Student: What is the target, and where does the binder sit on it?

Tutor: It is a KTSC domain-containing protein from Bacillaceae. The site combines a largely hydrophobic helical surface with neighbouring strands and loops, and a 66-residue minibinder lays two helices across it. All structures and outcomes here are computed, not measured.

Student: The target sequence is: MLNSTRYCNVIAQGRTQEGADIAAVEKIFVKSIQRDEIRFAWYKLKDGKEHFQLRPLDLTEEELLEVFKDGLAKDVFSSRFREELKKLL

The starting binder, our first parent sequence, is: MSEEEKLLLLAAYLMMAANDFNQAQAVRRAGGKGAERIAREYEEHRESYLRKFFELLEEVRRERRS

A model of the two together, with the target as the first chain:
Amino acid sequence: MLNSTRYCNVIAQGRTQEGADIAAVEKIFVKSIQRDEIRFAWYKLKDGKEHFQLRPLDLTEEELLEVFKDGLAKDVFSSRFREELKKLL
Amino acid sequence: MSEEEKLLLLAAYLMMAANDFNQAQAVRRAGGKGAERIAREYEEHRESYLRKFFELLEEVRRERRS
């Protein structure tokens, strides 16, 4: 599991996996600008290592919901964000 | 799919589209061979997800009216 790269630290992550493909929503700390950001990420699992793919993440509706719900459960989003989202639902 | 799940999906679609915008910009800024092609892939993906967003939004609105 990658927790740090030259670009960022992955602080929290929700995910789903289908075979070697891992779809994720992440809270990252971007080192160059010193701030937290939320991103979607695709990783390919090869030889026990997860390799970041710089390509769009295509998910079914169900996969996207699963990833997003897992992100909510795993503190990817701030307490304020979660609170505001619940008001809209 | 429940209405609550549809509302969650609407939020996720917009967040994915925003991510695509950021990634396209980042790819172009970094440059290199193939940068424009990859950036265009993200932009097309963004438009696809915005379309999904509006289609689902209209579905939710129709359901609330009935």
């Amino acid at each position: 599991m990658l927790n740090s790269t030259r670009y960022c630290n992955v602080i929290a992550q929700g995910r789903t996996q289908e075979g070697a493909d891992i779809a994720a929503v992440e809270k990252i700390f971007v080192k160059s600008i010193q701030r937290d950001e939320i991103r979607f990420a695709w990783y390919k699992l090869k030889d026990g290592k997860e390799h970041f793919q710089l390509r769009p993440l295509d998910l079914t509706e169900e996969e996207l919901l699963e990833v997003f719900k897992d992100g909510l459960a795993k503190d990817v989003f701030s307490s304020r964000f979660r609170e505001e989202l619940k008001k809209l639902l | 799919m429940s209405e609550e799940e549809k509302l969650l999906l609407l939020a996720a679609y917009l967040m994915m589209a925003a991510n695509d915008f950021n990634q396209a910009q980042a790819v172009r800024r970094a440059g290199g061979k193939g940068a424009e092609r990859i950036a265009r892939e993200y932009e097309e993906h963004r438009e696809s997800y915005l379309r999904k967003f509006f289609e689902l939004l209209e579905e939710v609105r129709r359901e609330r009216r009935s």

Does the Y13H variant hold on to the target more tightly?

Tutor: Seemingly yes, with a large predicted gain. In the binder's first helix, Y13 hydrogen-bonds to target E61 and rests against L64. Histidine keeps only the L64 contact, so the contacts alone don't explain the gain; a smaller polar ring may simply fit better. Y13H joins the parent sequence.

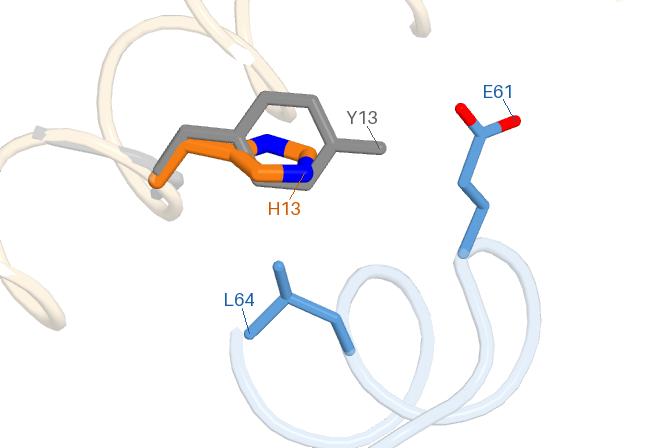
Y13H beside target E61 and L64, with the old side chain gray, the new one orange and target residues blue. In every panel, a dashed line is a polar contact in that particular model; the discussion ignores those that don't recur across predictions.

Student: After L8V, does the binder attach better than before?

Tutor: No, it is predicted to attach far less well. From the first helix, L8 reaches target L65, F68, K69, L85 and L89, whereas valine reaches only L65 and F68. Binder M15 picks up target F40, but that apparently cannot make up for an underfilled hydrophobic patch. L8 stays.

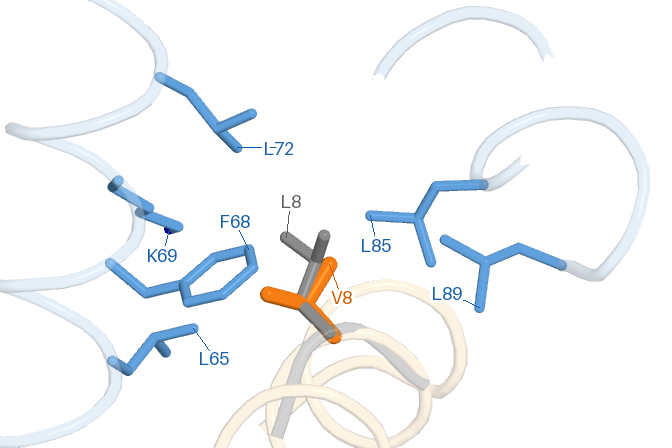
L8V with target L65, F68, K69, L72, L85 and L89.

Student: How should E5L rank against the parent sequence?

Tutor: Far below it in predicted binding. E5, early in the first helix, lies against target L65 and K69 and forms a salt bridge with the lysine. Leucine has no charge to offer and only grazes L65. Binder L8 also loses target L85 and L89, and binder M15 loses target I38. The charge pair probably helps seat the helix, and E5 is kept.

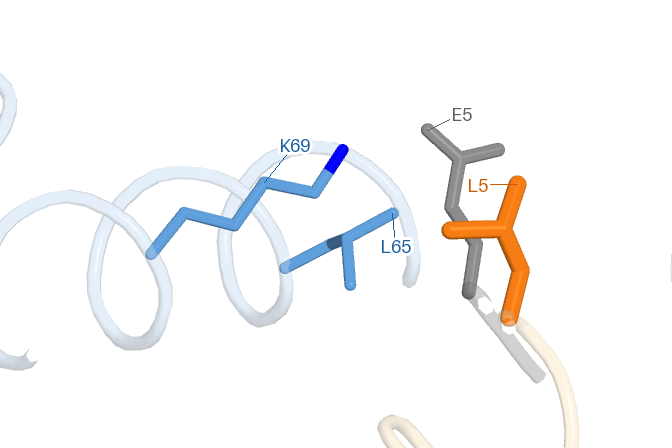
E5L with target L65 and K69.

Student: What happens to affinity when L8W is introduced?

Tutor: Predicted affinity falls, so the swap is dropped. Tryptophan keeps target F68 and L85 but trades L65, K69 and L89 for L72 and K86, while binder A11 gains target L85. With valine also losing, this patch seems to suit leucine's particular size and shape.

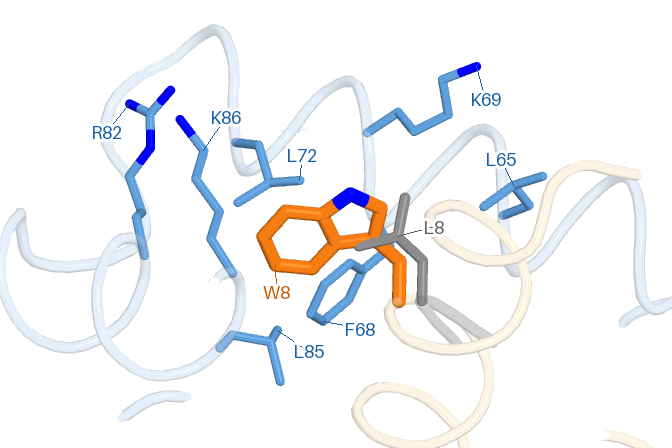
L8W with target L65, F68, K69, L72, R82, L85 and K86.

Student: What is the net effect of A12G?

Tutor: A net loss in modelled binding. The methyl group of A12, on the first helix, nestles against target L64 and F68; glycine only skims these and F40. Binder A11 gains target F68 and binder M16 gains target L59, but binder M15 loses target I38. Glycine likely leaves a gap and makes the helix more flexible. A12 remains.

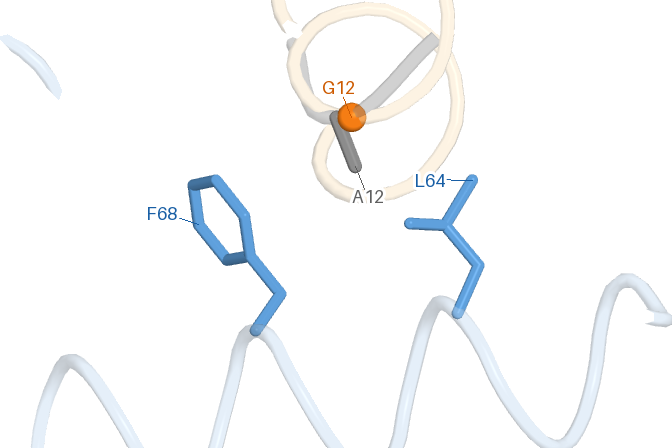
A12G with target L64 and F68.

Student: Will the target be bound less tightly after K52R?

Tutor: No, more tightly, according to the prediction. K52, in the binder's second helix, only brushes target L59, and arginine makes no lasting target contact, so the contacts don't account for this result. K52R is carried forward alongside Y13H.

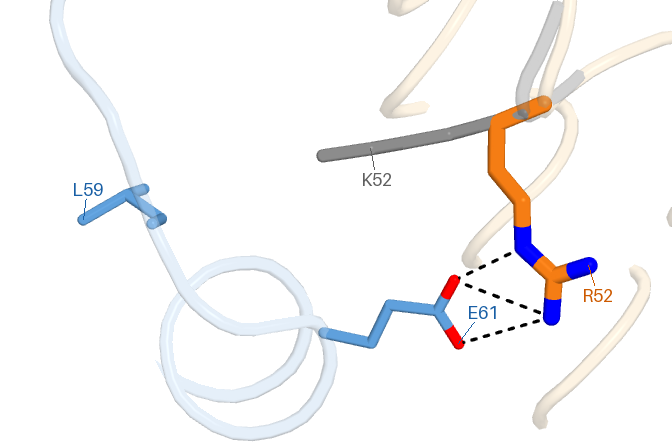
K52R with target L59 and E61.

Student: Does the A11G variant hold on more tightly?

Tutor: Seemingly not; its predicted grip loosens sharply. A11, on the first helix, lightly touches target F68 and L85, while glycine has no persistent contact. Binder E5 gains a contact with target K69. Such small changes hardly explain so large a loss, which may instead reflect glycine's poor support for a helix. A11 stays.

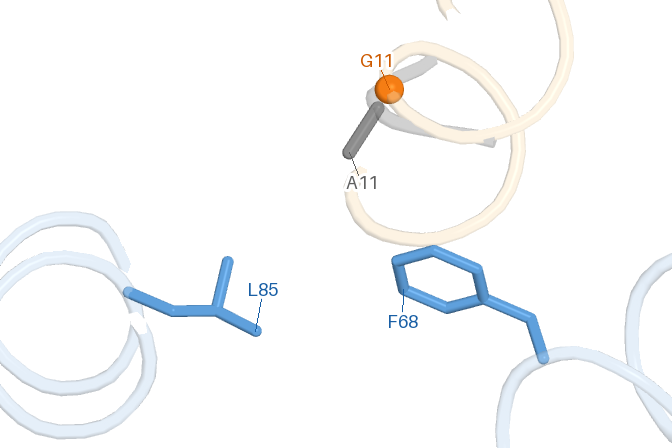
A11G with target F68 and L85.

Student: Does the binder attach better after N19S?

Tutor: Yes, it is expected to attach better. N19, in the first helix, contacts target R39 and F40 and hydrogen-bonds to the F40 backbone. Serine keeps that bond and the R39 contact. Further along, binder N22, Q23 and A26 now meet target E37, R39 and Y7, respectively. The shorter side chain may let the helix settle closer to the target's strand. N19S enters the parent sequence.

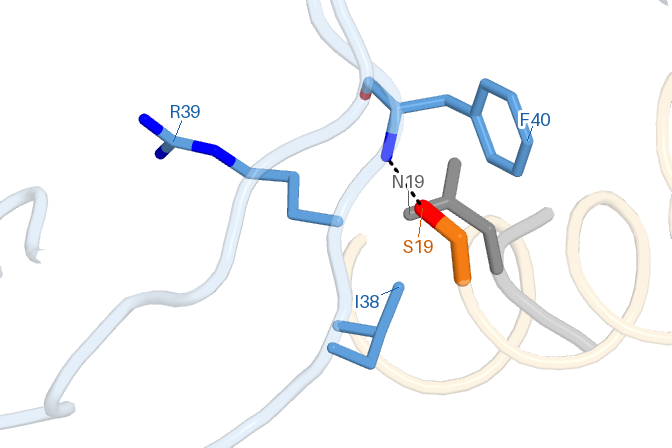
N19S with target I38, R39 and F40.

Student: Where does Q23A rank against the parent sequence?

Tutor: Level with it in predicted binding, so Q23 is retained. Alanine gives up this first-helix position's contact with target R39, while binder H45 gains a hydrogen bond to target D58. The glutamine's contact appears dispensable.

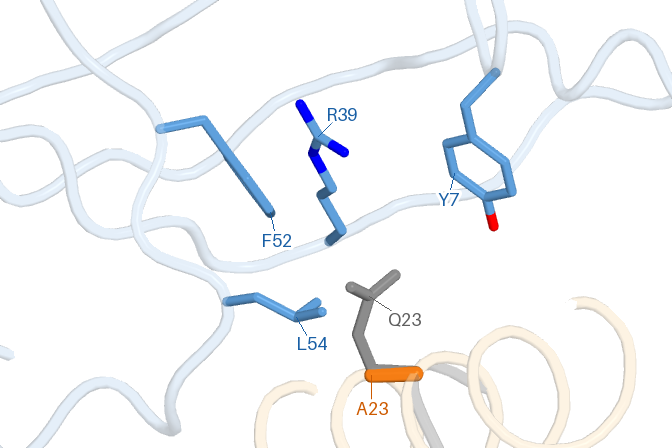
Q23A with target Y7, R39, F52 and L54.

Student: What happens to affinity with E41D?

Tutor: Computed affinity holds steady. E41, on the second helix, forms a salt bridge with target R55 and leans on P56. The shorter aspartate keeps only P56, and binder M16 loses target L57. This salt bridge seems to matter less than the one made by binder E5. The parent sequence keeps E41.

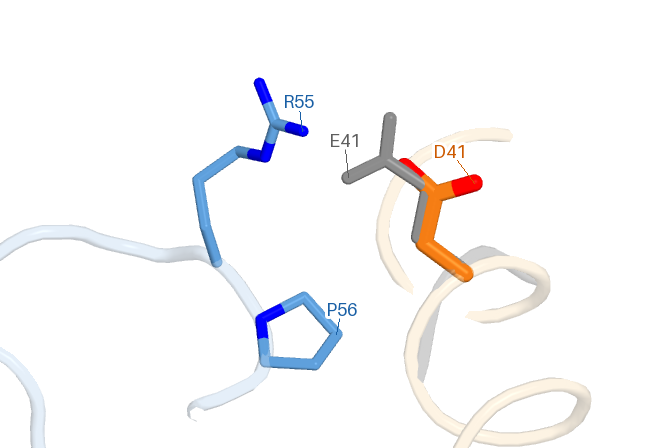
E41D with target R55 and P56.

Student: What is the net effect of H13L?

Tutor: A net loss in predicted binding, so H13 stays. Both side chains touch target L64. Elsewhere, binder L9 loses target L65 and binder Q23 loses target R39, although binder E41 adds packing against target R55 and binder R52 bonds to the target's L59 backbone. Since histidine outdoes both tyrosine and leucine, this position may prefer a side chain that is both compact and polar.

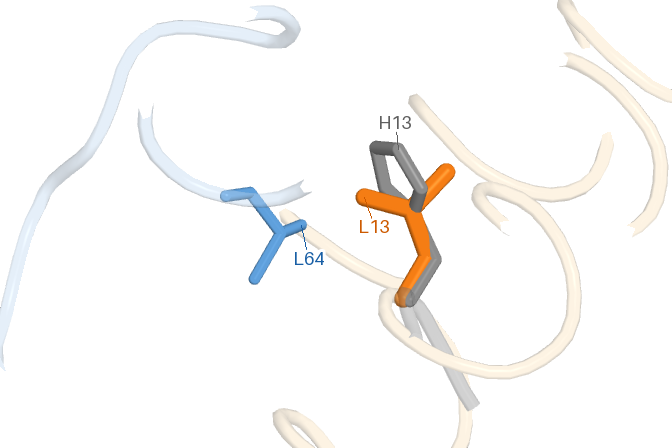
H13L with target L64.

Student: Will the target be bound less tightly after L9V?

Tutor: No, about equally tightly in the model. L9, on the first helix, contacts target E61, L64 and L65. Valine lets go of L64, while binder M1 picks up target L65. The shortening that is so costly at binder position 8 is tolerated next door, though this round leaves the parent sequence unchanged.

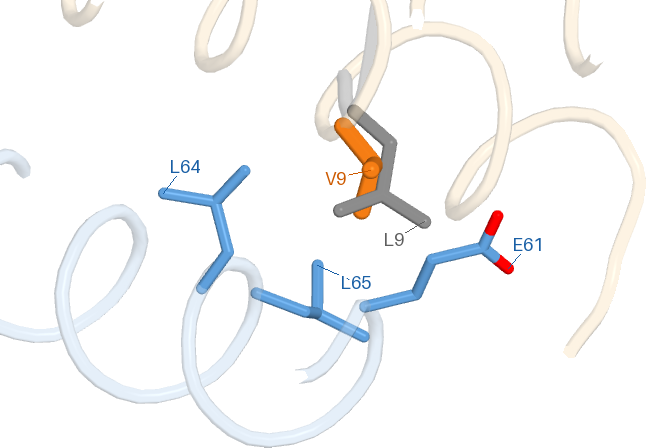
L9V with target E61, L64 and L65.

Student: Does the A26F variant hold on more tightly?

Tutor: Seemingly not; its predicted grip stays similar. Late in the first helix, alanine and phenylalanine both meet target Y7, and the ring finds no additional partner. Binder H45 gains a hydrogen bond to target D58, while binder I38 loses target L54. The extra bulk brings no evident benefit, and A26 remains.

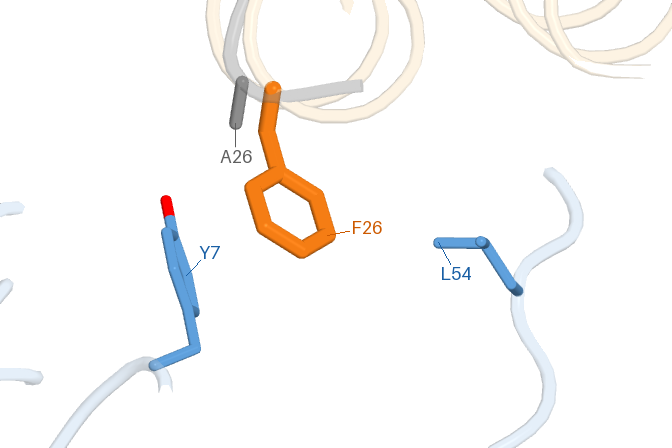
A26F with target Y7 and L54.

Student: After S19F, does the binder attach better?

Tutor: No, it is predicted to attach much less well. Phenylalanine lies against target R39 and F40, but its side chain cannot make serine's hydrogen bond to the F40 backbone. Binder N22, Q23 and A26 also lose target E37, R39 and Y7. Taken with N19S, this suggests that the strand favors a small polar neighbour, and that bulk holds the helix away. S19 is kept.

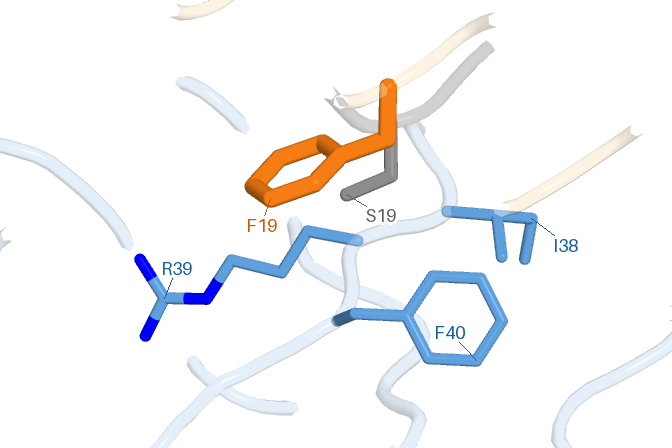
S19F with target I38, R39 and F40.

Student: How should H45R rank against the parent sequence?

Tutor: Far below it in computed binding. H45, on the second helix, sits against target P56 and D58 and hydrogen-bonds to the L57 backbone. Arginine keeps P56 and forms a salt bridge with D58, but loses the backbone bond. Binder Y49 now bonds to that backbone instead, apparently without compensating. Histidine's fit to this loop probably matters more than an added charge pair, and H45 stays.

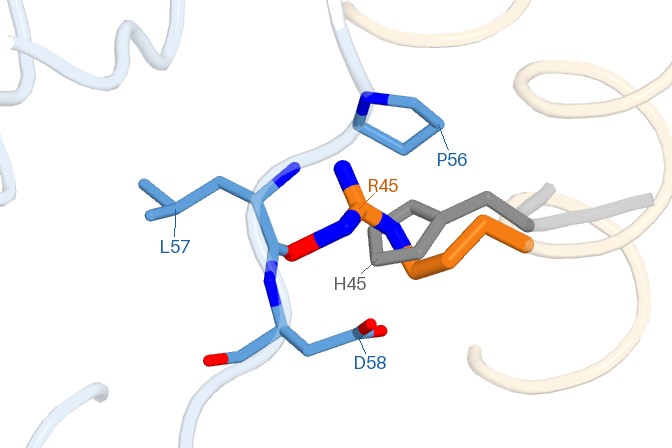
H45R with target P56, L57 and D58.

Student: What happens to affinity when I38A is introduced into the binder?

Tutor: Predicted affinity holds steady. Alanine removes this second-helix position's contact with target L54, while binder E41 adds packing against target R55 and binder H45 bonds to target D58. Binder V27 and Y42 also cover L54 in the parent sequence, which may make the isoleucine expendable. The swap is not adopted.

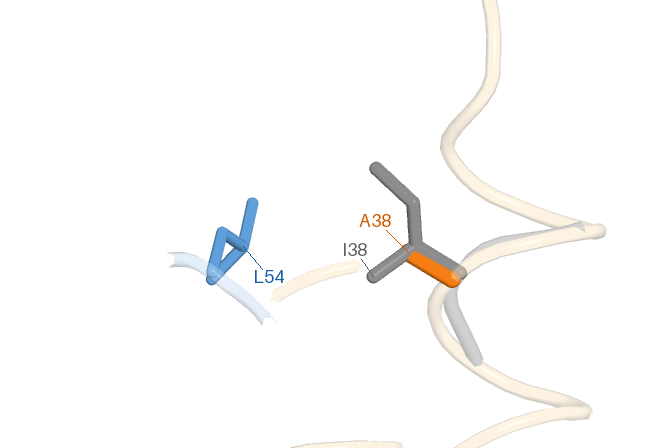
Binder swap I38A with target L54.

Student: Which design is best overall?

Tutor: The one carrying Y13H+N19S+K52R. It is predicted to bind far better than the start, and its interface is modelled with confidence. Its sequence is: MSEEEKLLLLAAHLMMAASDFNQAQAVRRAGGKGAERIAREYEEHRESYLRRFFELLEEVRRERRS

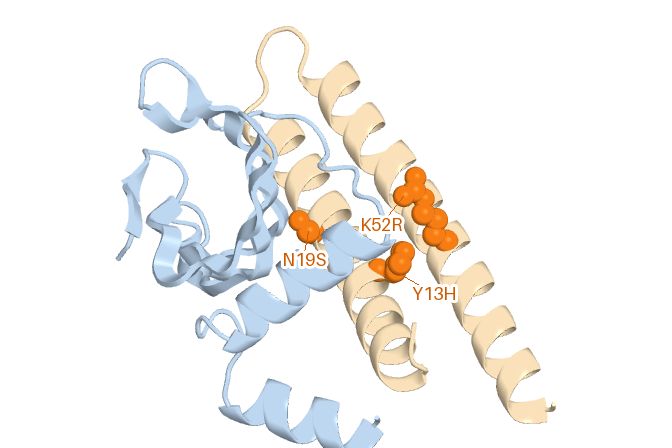
The final complex, with the target pale blue, the binder pale orange and the side chains of Y13H+N19S+K52R as orange spheres.

Student: What does this target want from a binder?

Tutor: The predictions favor a first helix that fits closely against the hydrophobic surface around target L64, L65 and F68. That means leucine at binder position 8, alanines at 11 and 12, and glutamate at 5 to pair with target K69. Binder M15 and M16 cover target F40, though no round tests them.

They also favor compact polar side chains: histidine at binder position 13, serine at 19 to bond with the target's F40 backbone, and histidine at 45 to bond with its L57 backbone. Binder Y42 and Y49, also untested, add further backbone bonds along that loop. Arginine is preferred to lysine at binder position 52, for no clear reason.

Binder positions 9, 23, 26, 38 and 41 each tolerate the one swap tried, without benefit. The predictions argue against glycine at 11 or 12, valine or tryptophan at 8, leucine at 5, tyrosine or leucine at 13, a bulky ring at 19, and arginine at 45.